# Side-chain replacements in an antibody Fv against a DUF739 family protein

The target was a small protein of the DUF739 family: MGYTYDKLRGRIIEKYGSQEKYADVLGISTNSLSKKMTGKTGFSQKDITIWADLLNIDKAEYGEYFFN

Its site was largely helical, with charged residues flanking a hydrophobic patch and a short loop.

The starting binder was an antibody Fv: VH: QVQLQESGPGLVKPSQTLSLTCSFSGFSLSSDDHVAGWIRQPSGKGLEWLAHILFRNYKRYNPSLKSRLTISKDTSKNQVSLKITSVTAADTAVYFCAHRLLGYTGFAYWGQGTLVTVSS VL: DIQMTQSTSSLSASVGDRVTITCRASQSISKQLNWYQQKPGKAVKLLIYIASTLQSGVPSRFSGSGSGTDYTLTISSLQQEDFATYFCQQHNDLPYTFGQGTKLEIK

Co-folded model of the target and the binder:
Amino acid sequence: MGYTYDKLRGRIIEKYGSQEKYADVLGISTNSLSKKMTGKTGFSQKDITIWADLLNIDKAEYGEYFFN
Amino acid sequence: QVQLQESGPGLVKPSQTLSLTCSFSGFSLSSDDHVAGWIRQPSGKGLEWLAHILFRNYKRYNPSLKSRLTISKDTSKNQVSLKITSVTAADTAVYFCAHRLLGYTGFAYWGQGTLVTVSS
Amino acid sequence: DIQMTQSTSSLSASVGDRVTITCRASQSISKQLNWYQQKPGKAVKLLIYIASTLQSGVPSRFSGSGSGTDYTLTISSLQQEDFATYFCQQHNDLPYTFGQGTKLEIK
């Protein structure tokens, strides 16, 4: 039982069109991205700040996207 | 104290590559929390965001210019560079480098700008 | 591209006046808006980010407000050093576009 990432997934689609495209932008495999989105691997503070820049997520919104 | 200084060629001929360098002091670009960007201002016109670079070389570019832009970082020299290929008179502008912390949206520190003129 | 419109290109005011500068986005930008001040011969200065958050070191007479497509910068009591050009910039989506600027001049 972990965080849900439905809003984050929606934002990825909104800004990049697909998770595959976003994984390409991040320079990681689609498998590695899927592991983060399903909670199999966690988000570091650094991960959250990088993703927030790439997805235009304000600090006040981190809870909605990463800690829901 | 964070300080930024742009360096550029002053004059570039059409079709050539424009190369710009921004030197940083007051912090190290090897640190993981810095974002450096480039903004330009054509004479008598508004500001245009060009690109920014994060740590590990994550980069974002203005889509209309992406095919001509390259932003890069040299941590050993504490510098960020911008290249613009195939320049025309439309690339004549004052070029600013700017800095913000990762997680913030506004560029808090700017250089004074460097004028680049594209002319035969 | 998101177009940022500052409908007033030049505004005349006197020291002590309350001044409001407006900025409109062509679509909602969810408060992802910065305000900058530009003076000749000086580095550009960030005043406000996230529509209403005052940057450290900026005088409290500056404030920002707005949501959706409509945003304002207010100077509650204009000082001599506030005569400058003011730009809004959206940070909602690429490219991060600026308004055309509003030049604030001495009346």
């Amino acid at each position: 039982m972990g965080y849900t990432y439905d809003k984050l997934r929606g934002r990825i689609i909104e800004k990049y069109g697909s998770q595959e495209k976003y994984a390409d932008v991040l320079g990681i495999s689609t498998n590695s991205l899927s592991k983060k989105m399903t909670g199999k691997t966690g988000f570091s503070q650094k991960d959250i700040t990088i993703w927030a820049d790439l997805l235009n997520i304000d600090k006040a919104e981190y809870g909605e996207y990463f800690f829901n | 104290q964070v300080q930024l200084q742009e360096s550029g060629p002053g004059l570039v001929k059409p079709s050539q590559t424009l190369s710009l360098t921004c030197s940083f002091s007051g912090f190290s670009l090897s640190s993981d929390d810095h974002v450096a960007g480039w903004i330009r201002q054509p004479s008598g016109k508004g500001l245009e965001w060009l690109a920014h670079i994060l740590f590990r070389n994550y980069k974002r570019y203005n889509p209309s210019l992406k095919s001509r832009l390259t932003i890069s970082k040299d941590t050993s020299k504490n510098q960020v560079s911008l290249k613009i290929t195939s320049v025309t008179a439309a690339d004549t502008a004052v070029y600013f480098c700017a800095h913000r912390l990762l997680g913030y949206t506004g560029f808090a520190y700017w250089g004074q700008g460097t004028l680049v003129t594209v002319s035969s | 591209d998101i177009q940022m419109t500052q409908s007033t290109s030049s505004l005349s005011a006197s020291v002590g006046d309350r001044v409001t500068i407006t900025c409109r986005a062509s679509q909602s930008i969810s408060k992802q808006l910065n305000w900058y001040q530009q003076k000749p011969g000086k580095a550009v200065k960030l005043l406000i980010y996230i529509a209403s958050t005052l940057q450290s070191g900026v005088p409290s007479r500056f404030s920002g407000s707005g949501s959706g497509t409509d945003y304002t910068l207010t100077i509650s009591s204009l000082q001599q050093e506030d005569f400058a050009t003011y730009f809004c910039q959206q940070h909602n989506d690429l490219p991060y576009t600026f308004g055309q600027g509003t030049k604030l001049e001495i009346k």

All structures and binding effects here were computed, not measured in a laboratory. Binder residues carry HC (heavy chain) or LC (light chain), and unprefixed residues belong to the target. Numbering runs sequentially along each chain.

## Step 1

Together, LC H91->L, LC N92->Q and LC Y96->S were predicted to disfavor binding relative to the start. The original CDR-L3 residues had hydrogen bonded to the target: the LC H91 backbone and LC Y96 to N56, and the LC N92 backbone to K15. The variant could not be placed reliably, so its contacts offered no explanation. The start was retained.

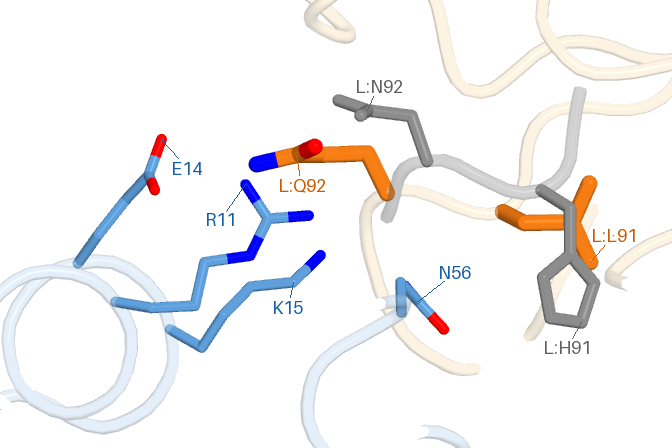
LC N92->Q and LC H91->L near target R11, E14, K15 and N56, with old side chains gray, new ones orange and target residues blue. The close-ups each come from a single predicted structure, whose polar contacts are dashed; some don't hold up in repeat predictions, and the text doesn't count them.

## Step 2

The variant with HC L54->D, HC G103->R and LC N92->E gained predicted affinity and became the best design so far. LC E92 formed salt bridges with R11 and K15, despite nearby E14. In CDR-H3, HC R103 lay against K59, and their backbones hydrogen bonded. These gains probably outweighed the cost in CDR-H2, where HC D54 put a negative charge beside D53 in place of leucine packing.

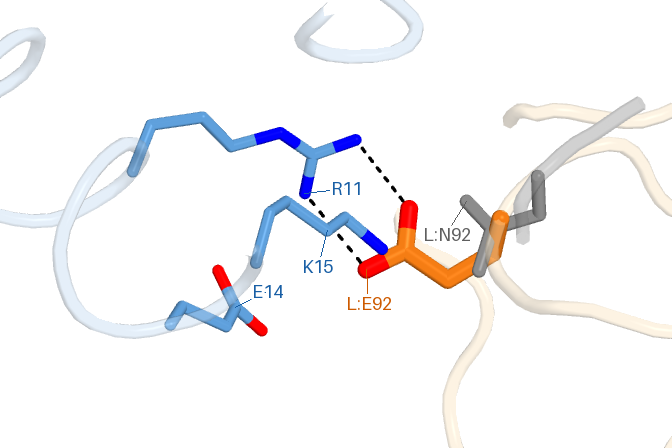
LC N92->E near target R11, E14 and K15.

## Step 3

HC Y58->I, LC Y49->R and LC E92->Y were expected to improve binding further, and were carried forward. In the framework, LC R49 turned simple packing against D58 into a salt bridge. LC Y92 surrendered the glutamate's salt bridges but kept its backbone hydrogen bonds and removed the like charge near E14. HC I58 lost the tyrosine's contacts with V25 and L54, apparently an affordable loss.

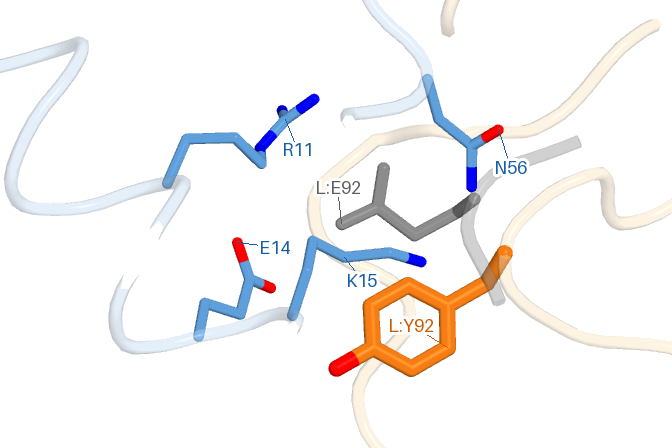
LC E92->Y near target R11, E14, K15 and N56.

## Step 4

The computed outcome of HC R103->Q, LC S30->G and LC R49->Y was a large loss of binding, and they were discarded. LC Y49 still touched D58 but could not pair with its charge, and LC G30 lacked the serine's hydrogen bond to E14. Since HC Q103 preserved the backbone bond to K59, the light-chain losses seemed the likelier cause.

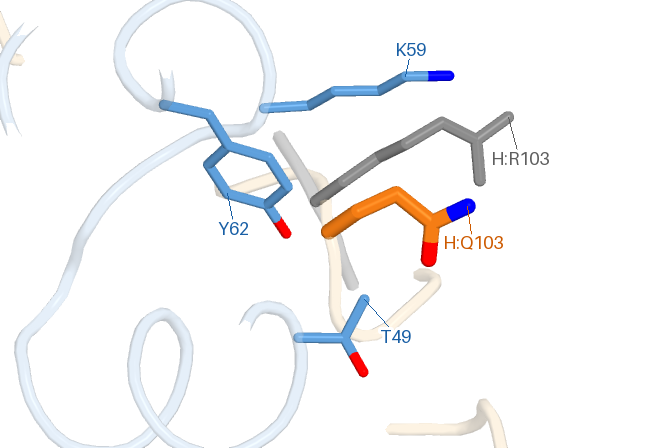
HC R103->Q near target T49, K59 and Y62.

## Step 5

Given HC R56->H, HC R103->Q and LC T53->V, predicted binding dropped below that of the step 3 design. HC H56 traded a salt bridge with D53 for contact with I50, while LC V53 in CDR-L2 settled against A60. HC Q103 again held K59, without arginine's like charge. The added packing may not have repaid the missing ion pair.

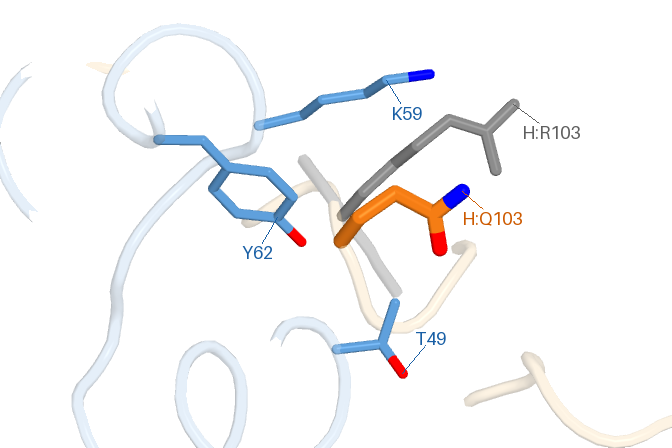
HC R103->Q beside target T49, K59 and Y62.

## Step 6

HC D54->Y, HC R103->G and LC H91->Y were predicted to favor binding, giving a new best design so far. Two like-charge pairings disappeared: HC D54 with D53, and HC R103 with K59. Glycine kept the backbone bond to K59, which needed no side chain, and LC Y91 added packing against N56. HC Y54 only grazed D53, so any benefit there probably came from relieving repulsion.

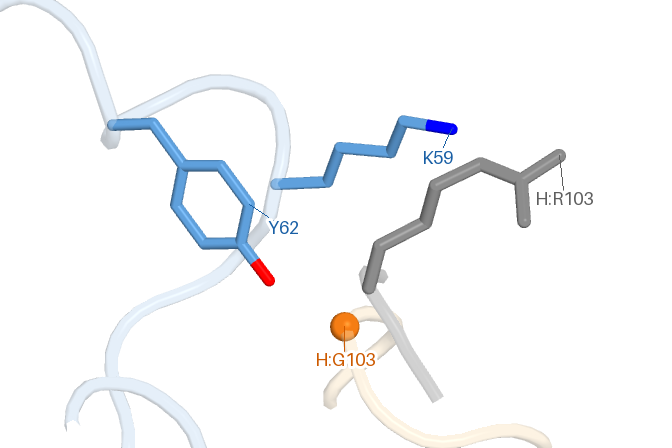
HC R103->G near target K59 and Y62.

## Step 7

The variant with HC F55->Y, HC L102->Y and HC G103->D lost much predicted affinity against the step 6 design. Previously, HC F55 had covered I50 and L54, HC L102 had rested on T49 and D53, and HC G103 had bonded to the K59 backbone. Larger or more polar groups may have spoiled that fit, but no dependable model of the complex emerged to show it.

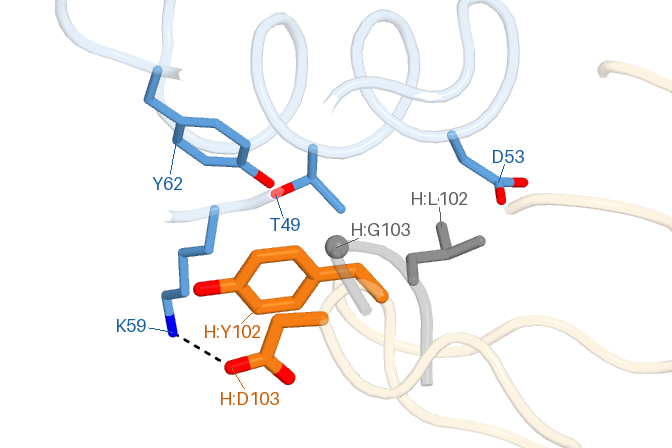
HC G103->D and HC L102->Y near target T49, D53, K59 and Y62.

## Step 8

HC D32->I, HC L102->E and LC Y92->V were expected to weaken binding and were not kept. In CDR-H1, HC I32 touched K46 and I50 but forfeited the salt bridge to K46. HC E102 gained a hydrogen bond to T49 while losing contact with D53. LC V92 kept the backbone bond to K15, without tyrosine's packing and hydrogen bond to E14. Any of these losses could have contributed.

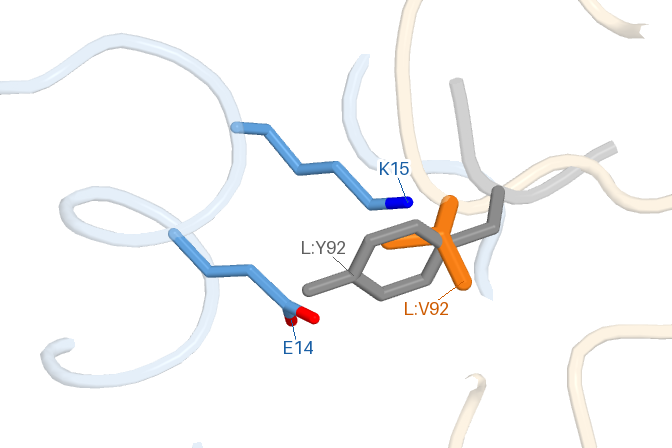
LC Y92->V near target E14 and K15.

## Step 9

The modelled outcome of HC R56->M, HC G103->F and LC R49->K was a large loss of binding, leaving the step 6 design in place. The binder shifted, and HC F103 lay against T49 and K59 without glycine's backbone bond. HC M56 exchanged a hydrogen bond to the L26 backbone for contact with I50. LC K49, although still positive, no longer held D58, suggesting that arginine's reach or forked tip mattered.

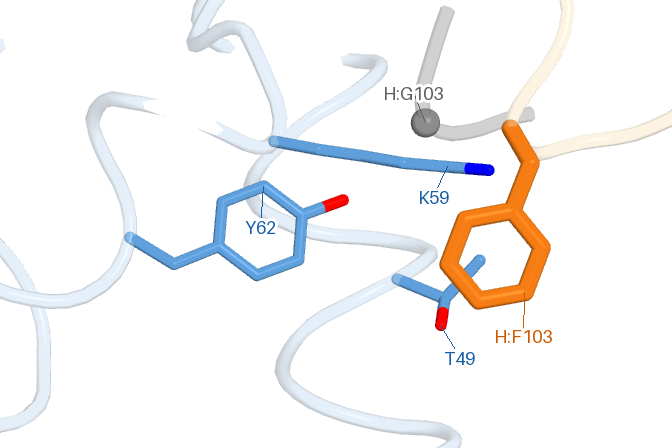
HC G103->F near target T49, K59 and Y62.

## Step 10

Given HC R60->F, LC Q32->E and LC I50->A, predicted binding stayed about level, and the best design so far was unchanged. In CDR-L1, LC E32 converted hydrogen bonds with R11 and K15 into salt bridges. HC F60 rested on L54 but lost arginine's bonds to Y16, N56 and the L54 backbone, while LC A50 reached D58 but no longer E61. Gains and losses may have cancelled.

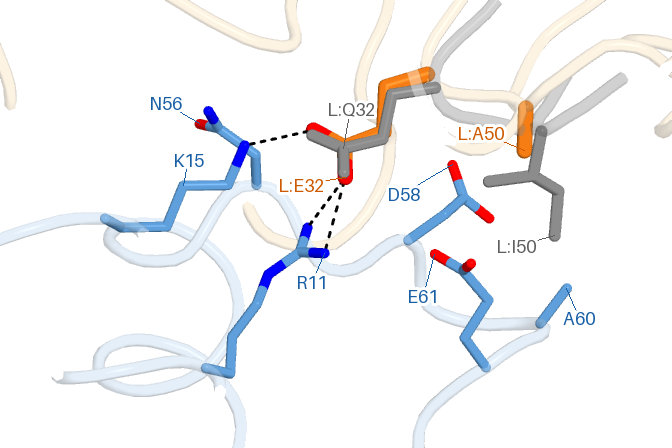
LC Q32->E and LC I50->A near target R11, K15, D58 and E61.

## Step 11

HC R100->N, LC R49->G and LC Y92->W were predicted to disfavor binding and were set aside. Two salt bridges vanished, from HC R100 to D53 and from LC R49 to D58, and the binder moved. LC W92 spread across R11, E14, K15 and N56 but lacked the hydrogen bond to E14. Its broader surface apparently could not compensate.

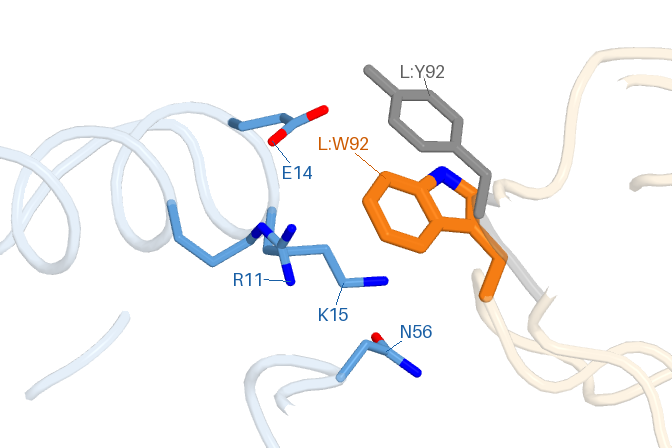
LC Y92->W near target R11, E14, K15 and N56.

## Step 12

The variant with HC T105->Y, LC Y91->P and LC Y96->F roughly kept its predicted affinity and was not adopted. In a shifted complex, HC Y105 gave up threonine's hydrogen bonds to D58 for bonds to the A52 and D53 backbones. LC P91 retained the backbone bond to N56 without the packing, and LC F96 lost only a marginal contact. The new contacts seemed to substitute for the old.

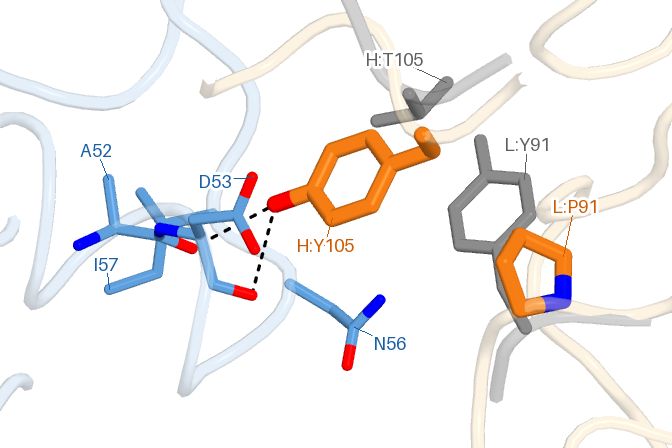
HC T105->Y and LC Y91->P near target A52, D53, N56 and I57, with the old binder superimposed on the new pose.

## Step 13

HC F55->Y, HC G103->E and LC Y91->W were expected to weaken binding sharply relative to the step 6 design. HC Y55 kept I50 but lost L54, and HC R56 and HC R60 both shed hydrogen bonds. Yet HC E103 added a salt bridge to K59, and LC W91 engaged N56 as tyrosine had. The contacts did not readily explain so large a loss.

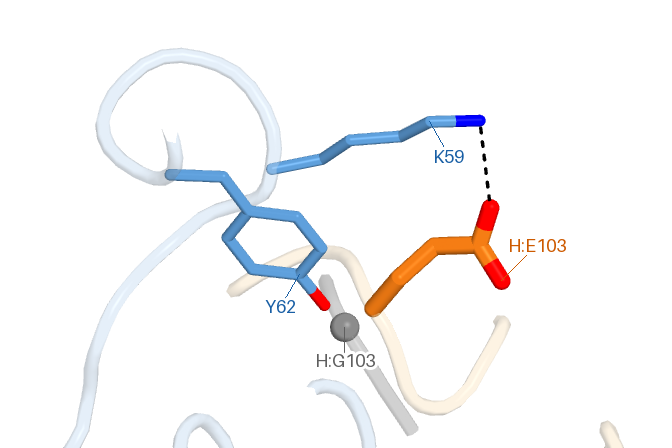
HC G103->E near target K59 and Y62.

## Step 14

The predicted outcome of HC R60->E, LC Q32->H and LC R49->Y was a large loss of binding, and none was kept. HC E60 paired with K15, but LC H32 left R11 and K15 for N56, and LC Y49 lost hold of D58. The binder also shifted, breaking the CDR-H3 contacts with K59. Releasing both D58 and K59 plausibly cost more than the new salt bridge supplied.

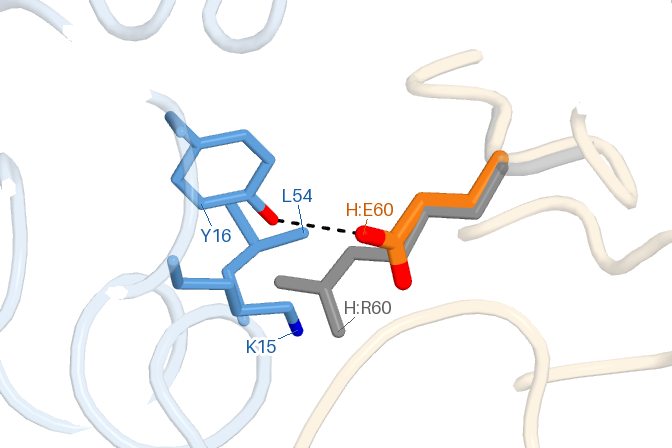
HC R60->E near target K15, Y16 and L54, with the old binder superimposed on the new pose.

## Step 15

Given HC D32->L, HC L102->F and LC Y92->V, computed binding dropped far below that of the best design so far. HC L32 made no lasting contact where aspartate had paired with K46, and LC V92 again let go of E14. HC F102 covered T49 and D53 as leucine had. The missing polar contacts, including hydrogen bonds from HC R56 and HC R60, were the more probable cause.

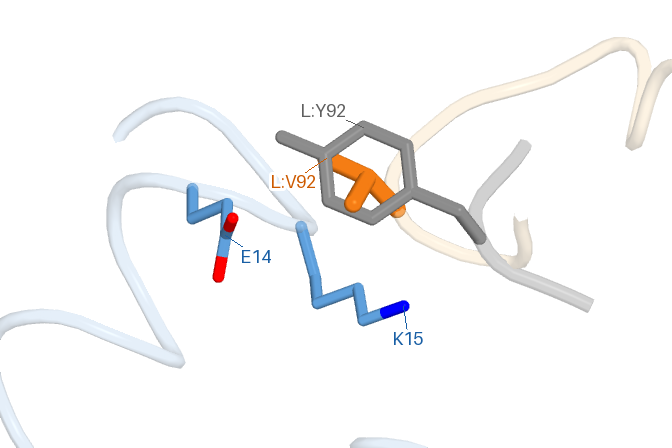
LC Y92->V beside target E14 and K15.

## Step 16

HC F55->Y, HC T105->N and LC Y92->D were predicted to disfavor binding and were dropped. HC Y55 again lost L54, perhaps because a hydroxyl suited that hydrophobic patch poorly. HC N105 reduced threonine's packing and bonding with D58 to a bond with its backbone. LC D92 paired with K15 but put a negative charge beside E14, where tyrosine had hydrogen bonded.

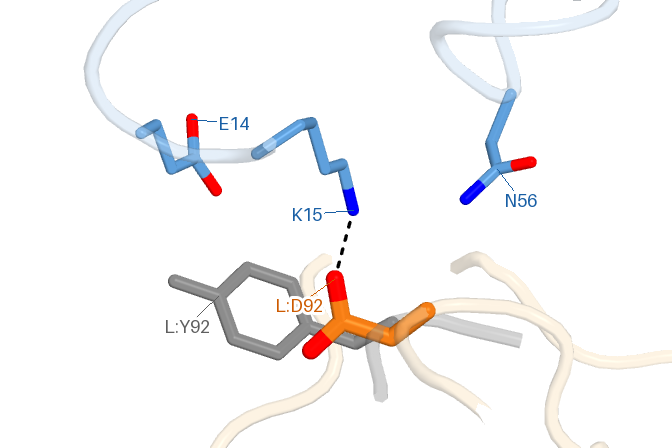
LC Y92->D near target E14, K15 and N56.

## Step 17

The variant with HC R60->I, HC G103->Y and HC T105->H lost predicted affinity against the best design so far. HC I60 touched L54 but could not supply arginine's hydrogen bonds. With the binder displaced, HC H105 left D58 for D53, and HC Y103 lay against T49 and K59 without the backbone bond. As in step 9, a ring at HC 103 may have hindered that close approach.

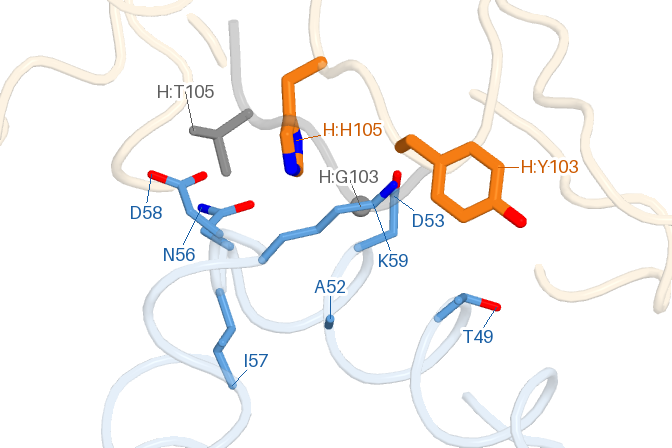
HC G103->Y and HC T105->H near target T49, D53, D58 and K59.

## The best design and what the predictions favor

The step 6 design ranked best overall: VH: QVQLQESGPGLVKPSQTLSLTCSFSGFSLSSDDHVAGWIRQPSGKGLEWLAHIYFRNIKRYNPSLKSRLTISKDTSKNQVSLKITSVTAADTAVYFCAHRLLGYTGFAYWGQGTLVTVSS VL: DIQMTQSTSSLSASVGDRVTITCRASQSISKQLNWYQQKPGKAVKLLIRIASTLQSGVPSRFSGSGSGTDYTLTISSLQQEDFATYFCQQYYDLPYTFGQGTKLEIK

Combining steps 2, 3 and 6, it differed from the start by HC L54->Y, HC Y58->I, LC Y49->R, LC H91->Y and LC N92->Y. Its predicted binding was far better than the start's, with moderate confidence in the modelled interface.

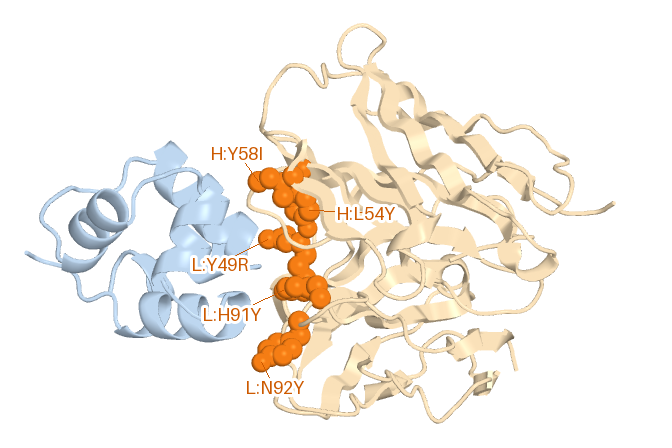
The final complex, with the target pale blue, the binder pale orange and side chains differing from the start as orange spheres.

Because replacements were always made together, preferences at single positions remain inferences. The predictions favored complementary charges: arginine at LC 49 for D58, arginine at HC 100 for D53, and aspartate at HC 32 for K46. They favored hydrophobic packing from HC F55 on I50 and L54, and from HC L102 on T49 and D53. Tyrosines suited LC 91 and LC 92, combining backbone hydrogen bonds with packing against N56 and E14, respectively, while glycine at HC 103 sufficed to hold the K59 backbone. HC R60, HC T105 and LC Q32 supplied further hydrogen bonds, though each was replaced in a variant with little net change.

The predictions argued against removing LC R49, even for lysine, adding a hydroxyl to HC F55, putting aromatic or acidic residues at HC 103, or leaving acids beside D53 and E14. An extra salt bridge or larger ring was no assurance of better predicted binding when existing polar contacts were lost.